# Helix against helix: redesigning a minibinder for a bacterial pyrophosphokinase

An arginine on one of the target's helices sets the tone for this site. It offers a positive charge for an acidic partner, yet its long side chain also gives an aromatic ring something to lie against. Beside it are small and polar residues, then a loop with exposed backbone. A good binder has to satisfy all of these at once.

The target is 2-amino-4-hydroxy-6-hydroxymethyldihydropteridine pyrophosphokinase from Bacteria, an enzyme of folate synthesis. The structures and effects described here are all computed, judged from modelled interfaces and not from any experiment.

Target sequence: MQKQIFIGIGANLGSPLAQCQRALTLLSGHPQLHLVRTSSFYESEPLVPGGVSPKTVPCYVNAVCEMTTELSPAKVLEILIQIEKEMGRERRAKWESRIIDLDFLAYENVVLNSSQLTLPHPEMAHRSFVLVPLCEIAPQWMHPVLKKTVGEMVQLMGQNQKITPLMLLTR

Starting binder, 69 residues: MSEEEEFEEFLEMFLEIARRRGVDPKDLEELRREYKQLMRQYRRGEISPDEVIERLFQVFLQLLARRRR

Folding the sequences together gives this model.
Amino acid sequence: MQKQIFIGIGANLGSPLAQCQRALTLLSGHPQLHLVRTSSFYESEPLVPGGVSPKTVPCYVNAVCEMTTELSPAKVLEILIQIEKEMGRERRAKWESRIIDLDFLAYENVVLNSSQLTLPHPEMAHRSFVLVPLCEIAPQWMHPVLKKTVGEMVQLMGQNQKITPLMLLTR
Amino acid sequence: MSEEEEFEEFLEMFLEIARRRGVDPKDLEELRREYKQLMRQYRRGEISPDEVIERLFQVFLQLLARRRR
């Protein structure tokens, strides 16, 4: 039976939008994962001390995607780790300053607490770069521990982090 | 690596993944045609590197969506 999952995607080095798009494409290409939808891409302003040029601090780009799978949580985690390794190891000189993060956010309503995997993601309720994109695609998803929808969690989080959608040309 | 080499890597990745997901070869030509058009616009300075990749990515997603129906 196909299980709903949410994956957080983030990059802050080199060409972070391109890295997020590459990661989404690799996820979409895995034969046992099926892309349902993806959020817009969002940008966080760099945290800069007063007077420091923004171009000396790389922007973070984030998105969230919804996928389905018949795989167990452990197998999904293995795939995420492998994609992170593939992106980080390929052409290391070319990608030396680039980092991709793939965060396993949720697997249905499963609550899991092991040394290797915590579900839902332990920090998701406090991260605007997770909740805002997730709210775009799944505002009614219910956090199984907090008993709050994504929409409610966004309202409770407040304005602690500035996050802006990237406004790209559409076809 | 140059920007154009990066675009080519994305195109090849999109084509390979779309092929593996069962996108019809006729529909893969749509992605190649879009790439040629985008490269003309890019070389004329009409669109940015991010716009090239984003527009290719959107075509790729559309092709995958056709397969799910």

The arginine is the target's Arg22. In the starting model, the binder's first helix gives it Glu9, which forms a salt bridge with Arg22 and Arg91, and Phe10, which packs on Ala18, Gln21 and Arg22. Further along that helix, Met13, Phe14 and Ile17 gather around the target's Thr25, and Arg21 reaches the loop at His30 and Pro31. The binder's third helix adds Asp50, Glu54, Phe57, Phe60 and Arg68. Each variant below is compared with the parent, the running best design.

1. Imagine a version of this binder that differs from the starting design only by F10L, on the first helix. How would its affinity for the target compare? Far lower, by prediction, so the starting design remains the parent. Phe10 packs on the target's Ala18, Gln21 and Arg22, whereas the model of the leucine variant is too uncertain to assign contacts. Leucine is still greasy but smaller and not aromatic, so the likely loss is the ring's broad surface.

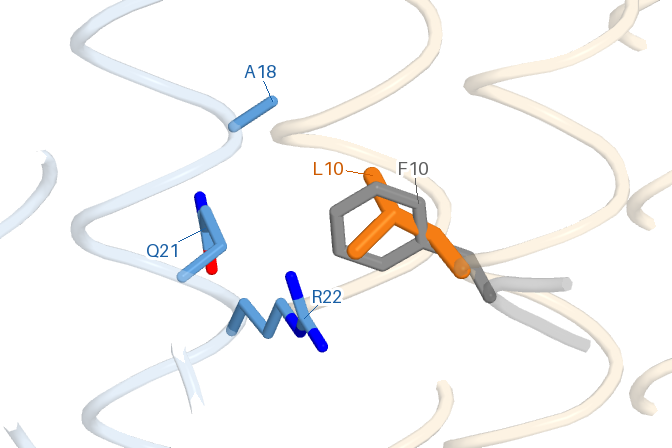
F10L in close-up, with the old side chain in gray, the new one in orange and the target's Ala18, Gln21 and Arg22 in blue. Dashes in these pictures mark polar contacts in a single prediction; the text counts only contacts that most of the models share.

2. If the binder carried F10Q at that same position, would its binding to the target get stronger? No, it is predicted to weaken, and the parent stays. The phenylalanine's packing on Ala18, Gln21 and Arg22 is again replaced by a side chain whose place the model can't settle. Glutamine is polar, and probably a poor substitute for a ring on this surface.

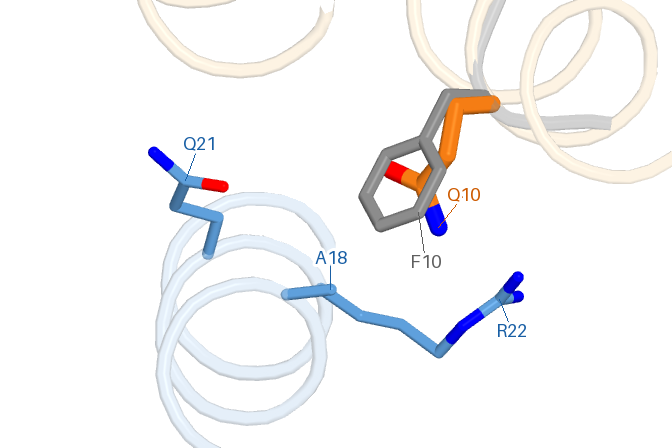
F10Q, laid onto the earlier design's pose, beside the target's Ala18, Gln21 and Arg22.

3. Would E9T, F14M and R21E, three replacements along the first helix, help or hurt the interaction with the target? Hurt, and badly, according to the prediction; none is kept. In the parent, Glu9 pairs with Arg22 and Arg91, Phe14 packs on Thr25, and Arg21 packs on Gly29 while hydrogen bonding to His34 and to the backbone of His30 and Pro31. The variant has no reliable pose. Two charged side chains are neutralized or reversed here, which may matter, but the trio can't be untangled.

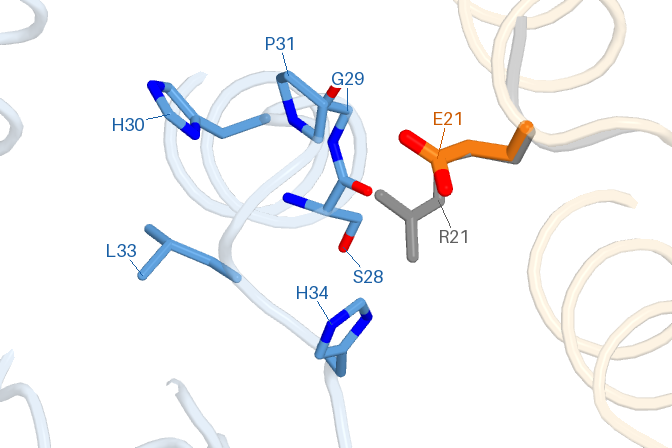
R21E, laid onto the earlier design's pose, near the target's Ser28, Gly29, His30, Pro31, Leu33 and His34.

4. Imagine a version that differs from the parent only by R21K, near the end of the first helix. How would its affinity compare? Much higher, by prediction, and this variant becomes the new parent. Arg21's packing on Gly29 and its hydrogen bond to His34 disappear from the model, but Lys21 hydrogen bonds to the backbone of Ser28, His30 and Leu33. Lysine keeps the positive charge in a slimmer side chain, which may suit this stretch of backbone better, though the contacts alone don't account for so large a gain.

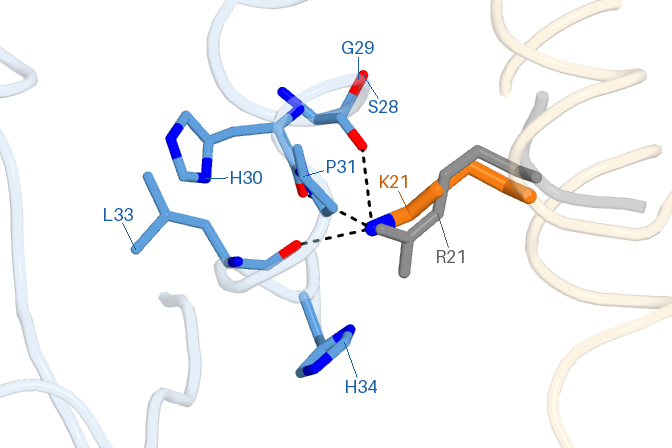
R21K beside the target's Ser28, Gly29, His30, Pro31, Leu33 and His34.

5. If the binder carried K21I, would its binding to the target get stronger? No, it is expected to weaken, and Lys21 stays. The hydrogen bonds to the backbone of Ser28, His30 and Leu33 vanish, leaving isoleucine only in light contact with Ser28 and Gly29. Met13 also loses its packing on the target's Leu26. The simplest inference is that a side chain unable to hydrogen bond leaves the loop's polar backbone unanswered.

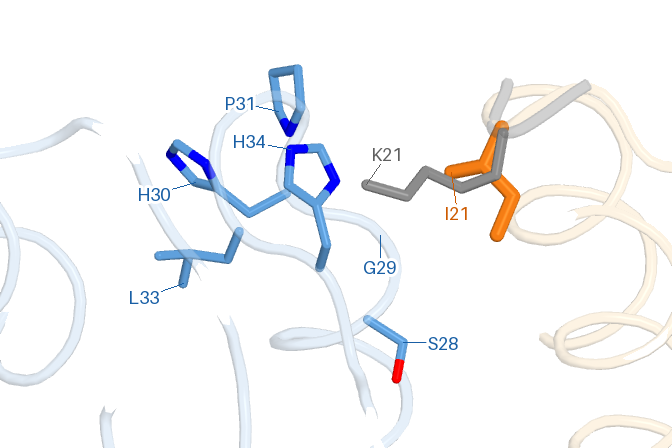
K21I beside the target's Ser28, Gly29, His30, Pro31, Leu33 and His34.

6. Would E6R and R20Y on the first helix, together with R68Q on the third, help or hurt? Hurt, with a large predicted loss, so the parent is unchanged. Glu6 only grazes Ala18, and Arg6 does little more, lightly touching Ser15 and Ala18. Tyr20 gains packing on Pro31 where Arg20 merely brushed Gly29. Arg68's loose contact with His34 and Leu35 is gone with glutamine. One new contact evidently doesn't rescue the set, and E6R also places positive charge on the side of the helix facing Arg22, a possible cost that this variant can't isolate.

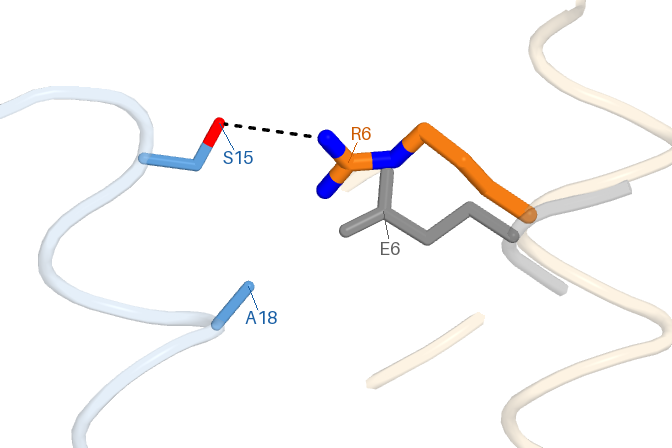
E6R beside the target's Ser15 and Ala18.

7. Imagine a version that differs from the parent only by R69Q, at the binder's last residue. How would its affinity compare? Roughly unchanged, by prediction, and the replacement is not carried forward. This residue lies in the loose tail after the third helix, and neither arginine nor glutamine makes a lasting contact with the target. With nothing to lose or gain at the interface, a flat result is unsurprising.

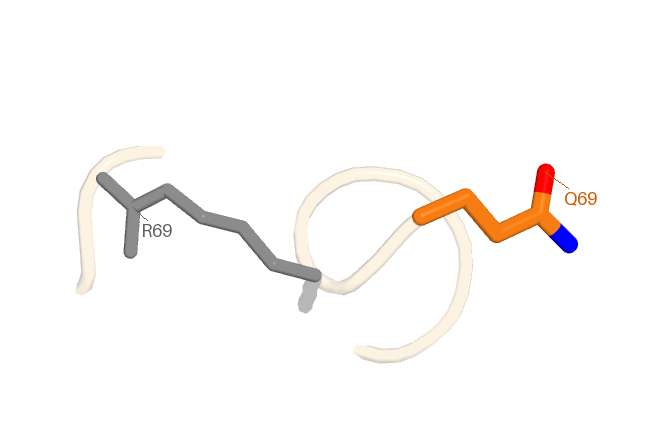
R69Q, with the old binder laid onto the new pose and no target residue close enough to be drawn.

8. If the binder carried I17V, in the middle of the first helix's contact face, would its binding get stronger? Yes, it is predicted to strengthen, and the variant becomes the parent. Ile17 packs on Thr25 and Gly29; Val17 keeps both and adds Ser28, even though Met13 loses its packing on Leu26. Valine is a little smaller and still hydrophobic, which may let the helix sit more comfortably against these small residues.

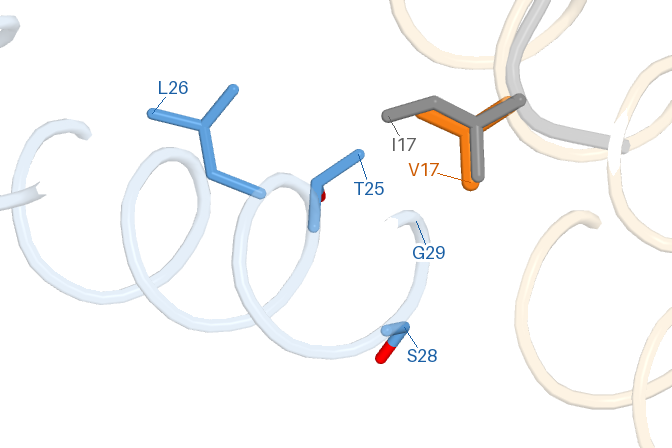
I17V beside the target's Thr25, Leu26, Ser28 and Gly29.

9. Would R20Q on the first helix, E34V on the second and R68L on the third help or hurt? Hurt, the prediction says, and all three are dropped. Gln20 brushes Gly29 just as Arg20 did, and position 34 stays clear of the target. The visible loss is at position 68, where arginine's hydrogen bond to the backbone of Leu35 gives way to leucine's faint touch. Glu6 even gains a salt bridge with Arg22, but it doesn't offset the decline. Losing a polar side chain at 68 is the likeliest cause, though not a proven one.

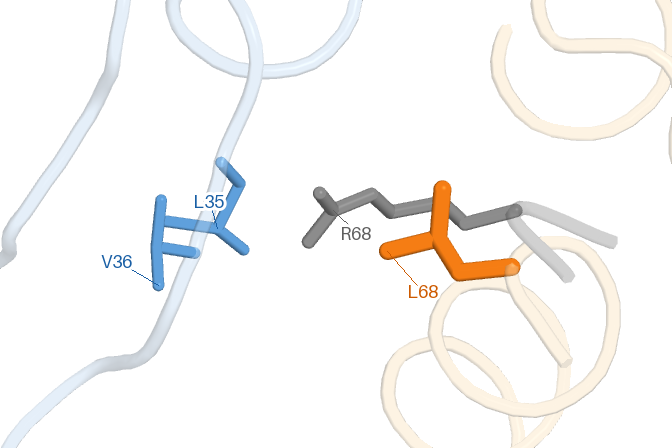
R68L beside the target's Leu35 and Val36.

10. Imagine a version that differs from the parent by V17T, K21F and R68Y together. How would its affinity compare? Far lower, by prediction, so the parent stands. Val17 packs on Thr25, Ser28 and Gly29; Lys21 packs on Gly29 and hydrogen bonds to His34 and the backbone of His30 and Leu33; Arg68 hydrogen bonds to the backbone of Leu35. None of the new side chains can be placed with confidence. The set removes two positive charges and makes position 17 more polar, a plausible but unseparated mix of harms.

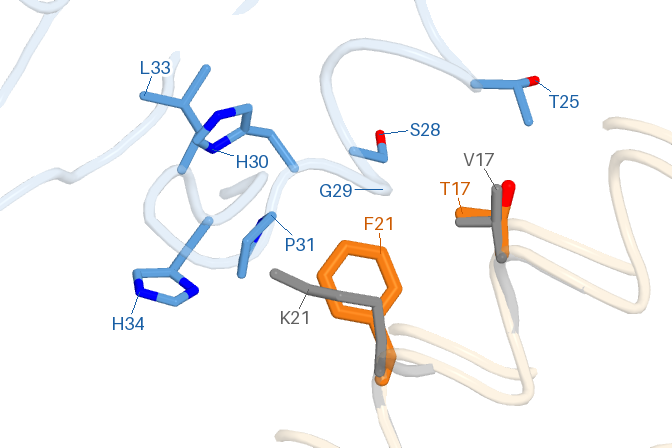
V17T and K21F, laid onto the earlier design's pose, near the target's Thr25, Ser28, Gly29, His30, Pro31, Leu33 and His34.

11. If the binder carried E6I, near the start of the first helix, would its binding get stronger? No, a weaker interaction is predicted, and Glu6 remains. The glutamate lies only loosely against Ala18 and Arg22, while isoleucine makes no lasting contact at all. Its negative charge near Arg22 probably helps more than such slight contact suggests.

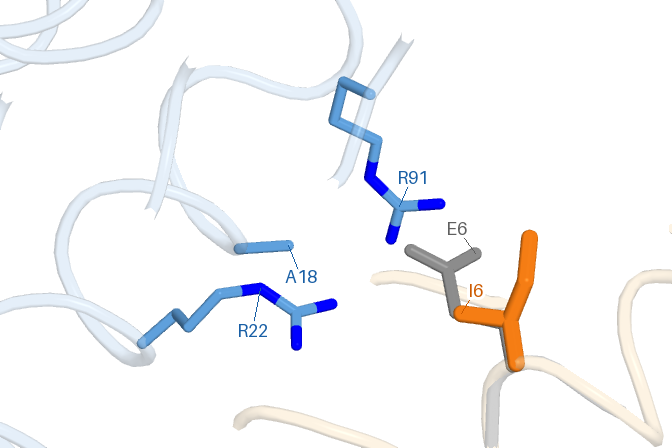
E6I beside the target's Ala18, Arg22 and Arg91.

12. Would M13L on the first helix, E29R on the second and D50E on the third help or hurt? Help, by prediction, and all three replacements carry into the new parent. Met13 packs on Arg22 and Thr25; Leu13 gives up Arg22 but packs on Thr25 and Leu26. Position 29 touches nothing before or after. Glu50 has only light contact with Leu17 and Leu168, where Asp50 packed on Leu17. Phe10 now packs on Gln21 as well. Leucine's compact greasy side chain may suit the spot near Leu26, but the gain belongs to the trio.

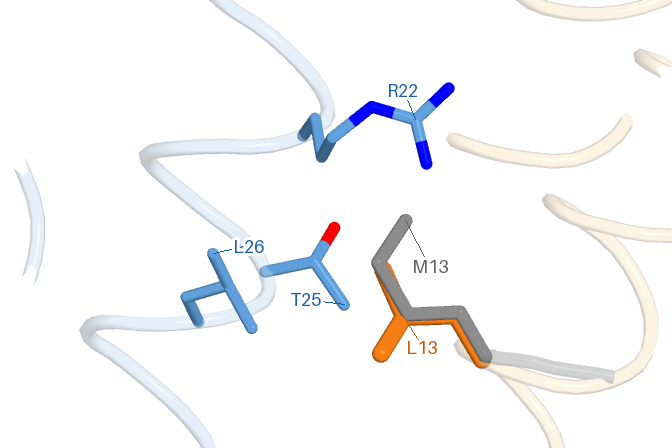
M13L beside the target's Arg22, Thr25 and Leu26.

13. Imagine a version that differs from the parent only by E9R, on the first helix. How would its affinity compare? About the same, by prediction, and Glu9 stays. This is a puzzle: the salt bridge with Arg22 and Arg91 is lost, and the new arginine sits near Arg22 with the same charge. The contacts would suggest a penalty, and they don't explain why none appears.

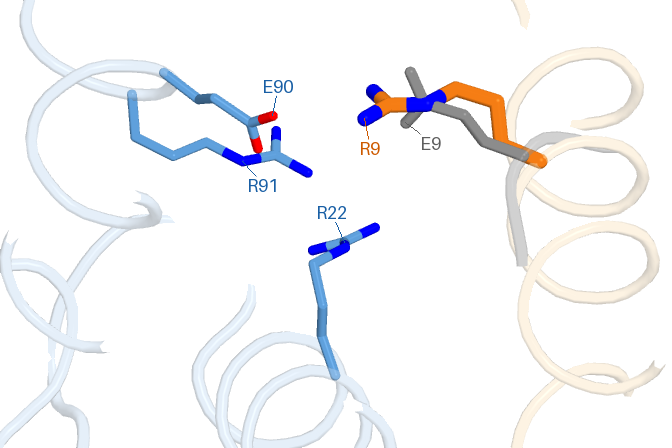
E9R beside the target's Arg22, Glu90 and Arg91.

14. If the binder carried E30A and Q41R on the second helix and E54L on the third, would its binding get stronger? No, it is modelled as weaker, and the parent is kept. Positions 30 and 41 have no lasting target contact in either version. Glu54, however, hydrogen bonds to Gln21 and packs on Leu168, while Leu54 packs on Leu169 instead. Trading a polar partner for Gln21 for a purely greasy one is the probable weak point.

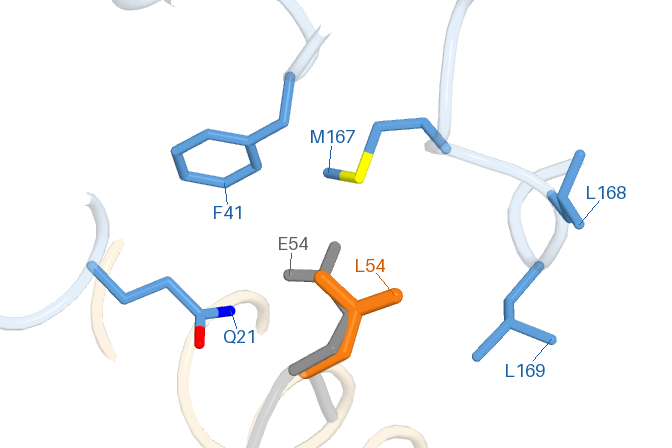
E54L beside the target's Gln21, Phe41, Met167, Leu168 and Leu169.

15. Would F10Q, now placed in the improved parent, help or hurt? Hurt, with a large predicted loss, so Phe10 stays. This time the glutamine has a clear place, hydrogen bonding to the backbone of Ala18, but the ring's packing on Ala18, Gln21 and Arg22 is gone. Leu13 picks up Arg22, and Lys21 loses its hydrogen bond to His34. One polar contact seems a poor trade for an aromatic surface.

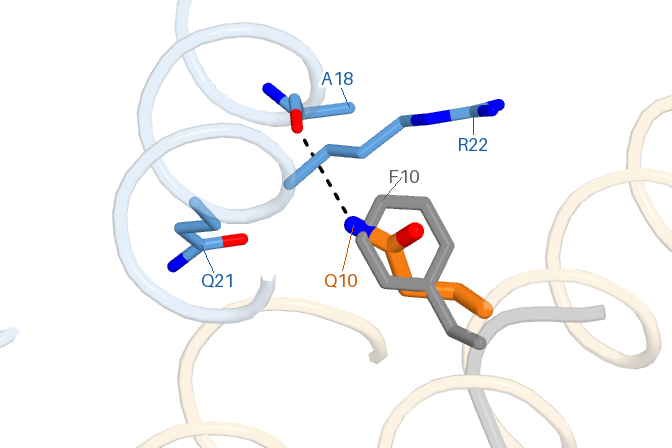
F10Q in the later parent, beside the target's Ala18, Gln21 and Arg22.

16. Imagine a version that differs from the parent by E46N in a loop, plus F60L and R68Y on the third helix. How would its affinity compare? Much lower, by prediction, and nothing is carried forward. Position 46 stays away from the target. Phe60 packs on Thr25, but Leu60 scarcely reaches it; Arg68's hydrogen bond to the backbone of Leu35 becomes Tyr68's slight contact with His34. Lost aromatic surface and lost positive charge are both reasonable suspects, and the variant can't say which weighs more.

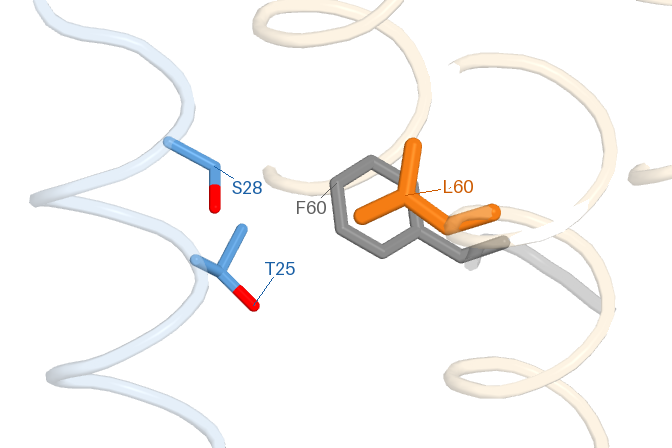
F60L beside the target's Thr25 and Ser28.

The best design overall is therefore the one carrying R21K, I17V, M13L, E29R and D50E, with a large predicted improvement over the start.

Final binder: MSEEEEFEEFLELFLEVARRKGVDPKDLRELRREYKQLMRQYRRGEISPEEVIERLFQVFLQLLARRRR

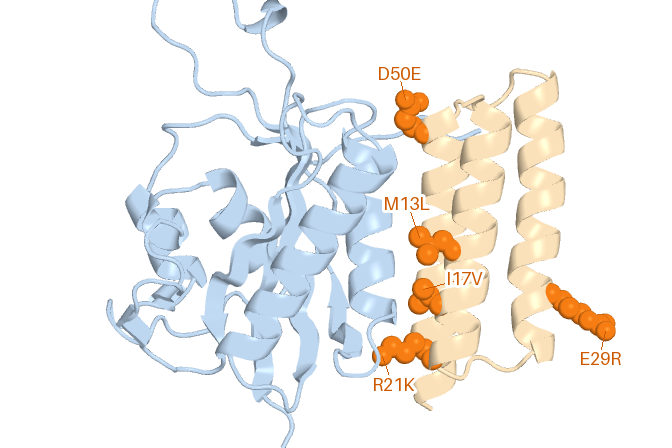
The whole final complex, with the target in pale blue, the binder in pale orange and the side chains that differ from the start as orange spheres.

What does this target want from a binder? The predictions favor a first helix that does most of the work. Position 10 wants an aromatic ring against Ala18, Gln21 and Arg22; leucine and glutamine both fare worse there. Position 17 favors a compact hydrophobic residue, with valine ahead of isoleucine, and position 13 appears to accept leucine, though that was only seen in company. Position 21 wants lysine, whose charge and hydrogen bonds suit the loop backbone from Ser28 to Leu33; arginine is predicted to be weaker and isoleucine loses ground to lysine.

Acidic residues suit the surroundings of Arg22, most clearly at position 6. Glu9 makes the obvious salt bridge, yet arginine is predicted to do as well there, so that bridge shouldn't be treated as essential. On the third helix, the models lean toward a polar Glu54 for Gln21, an aromatic Phe60 for Thr25 and Arg68 for the backbone of Leu35, but every test of these came in combination. Phe57, packed on Gln21, Leu24 and Phe41, was never varied. The choices to avoid are shrinking or polarizing the ring at 10 and putting a greasy side chain at 21.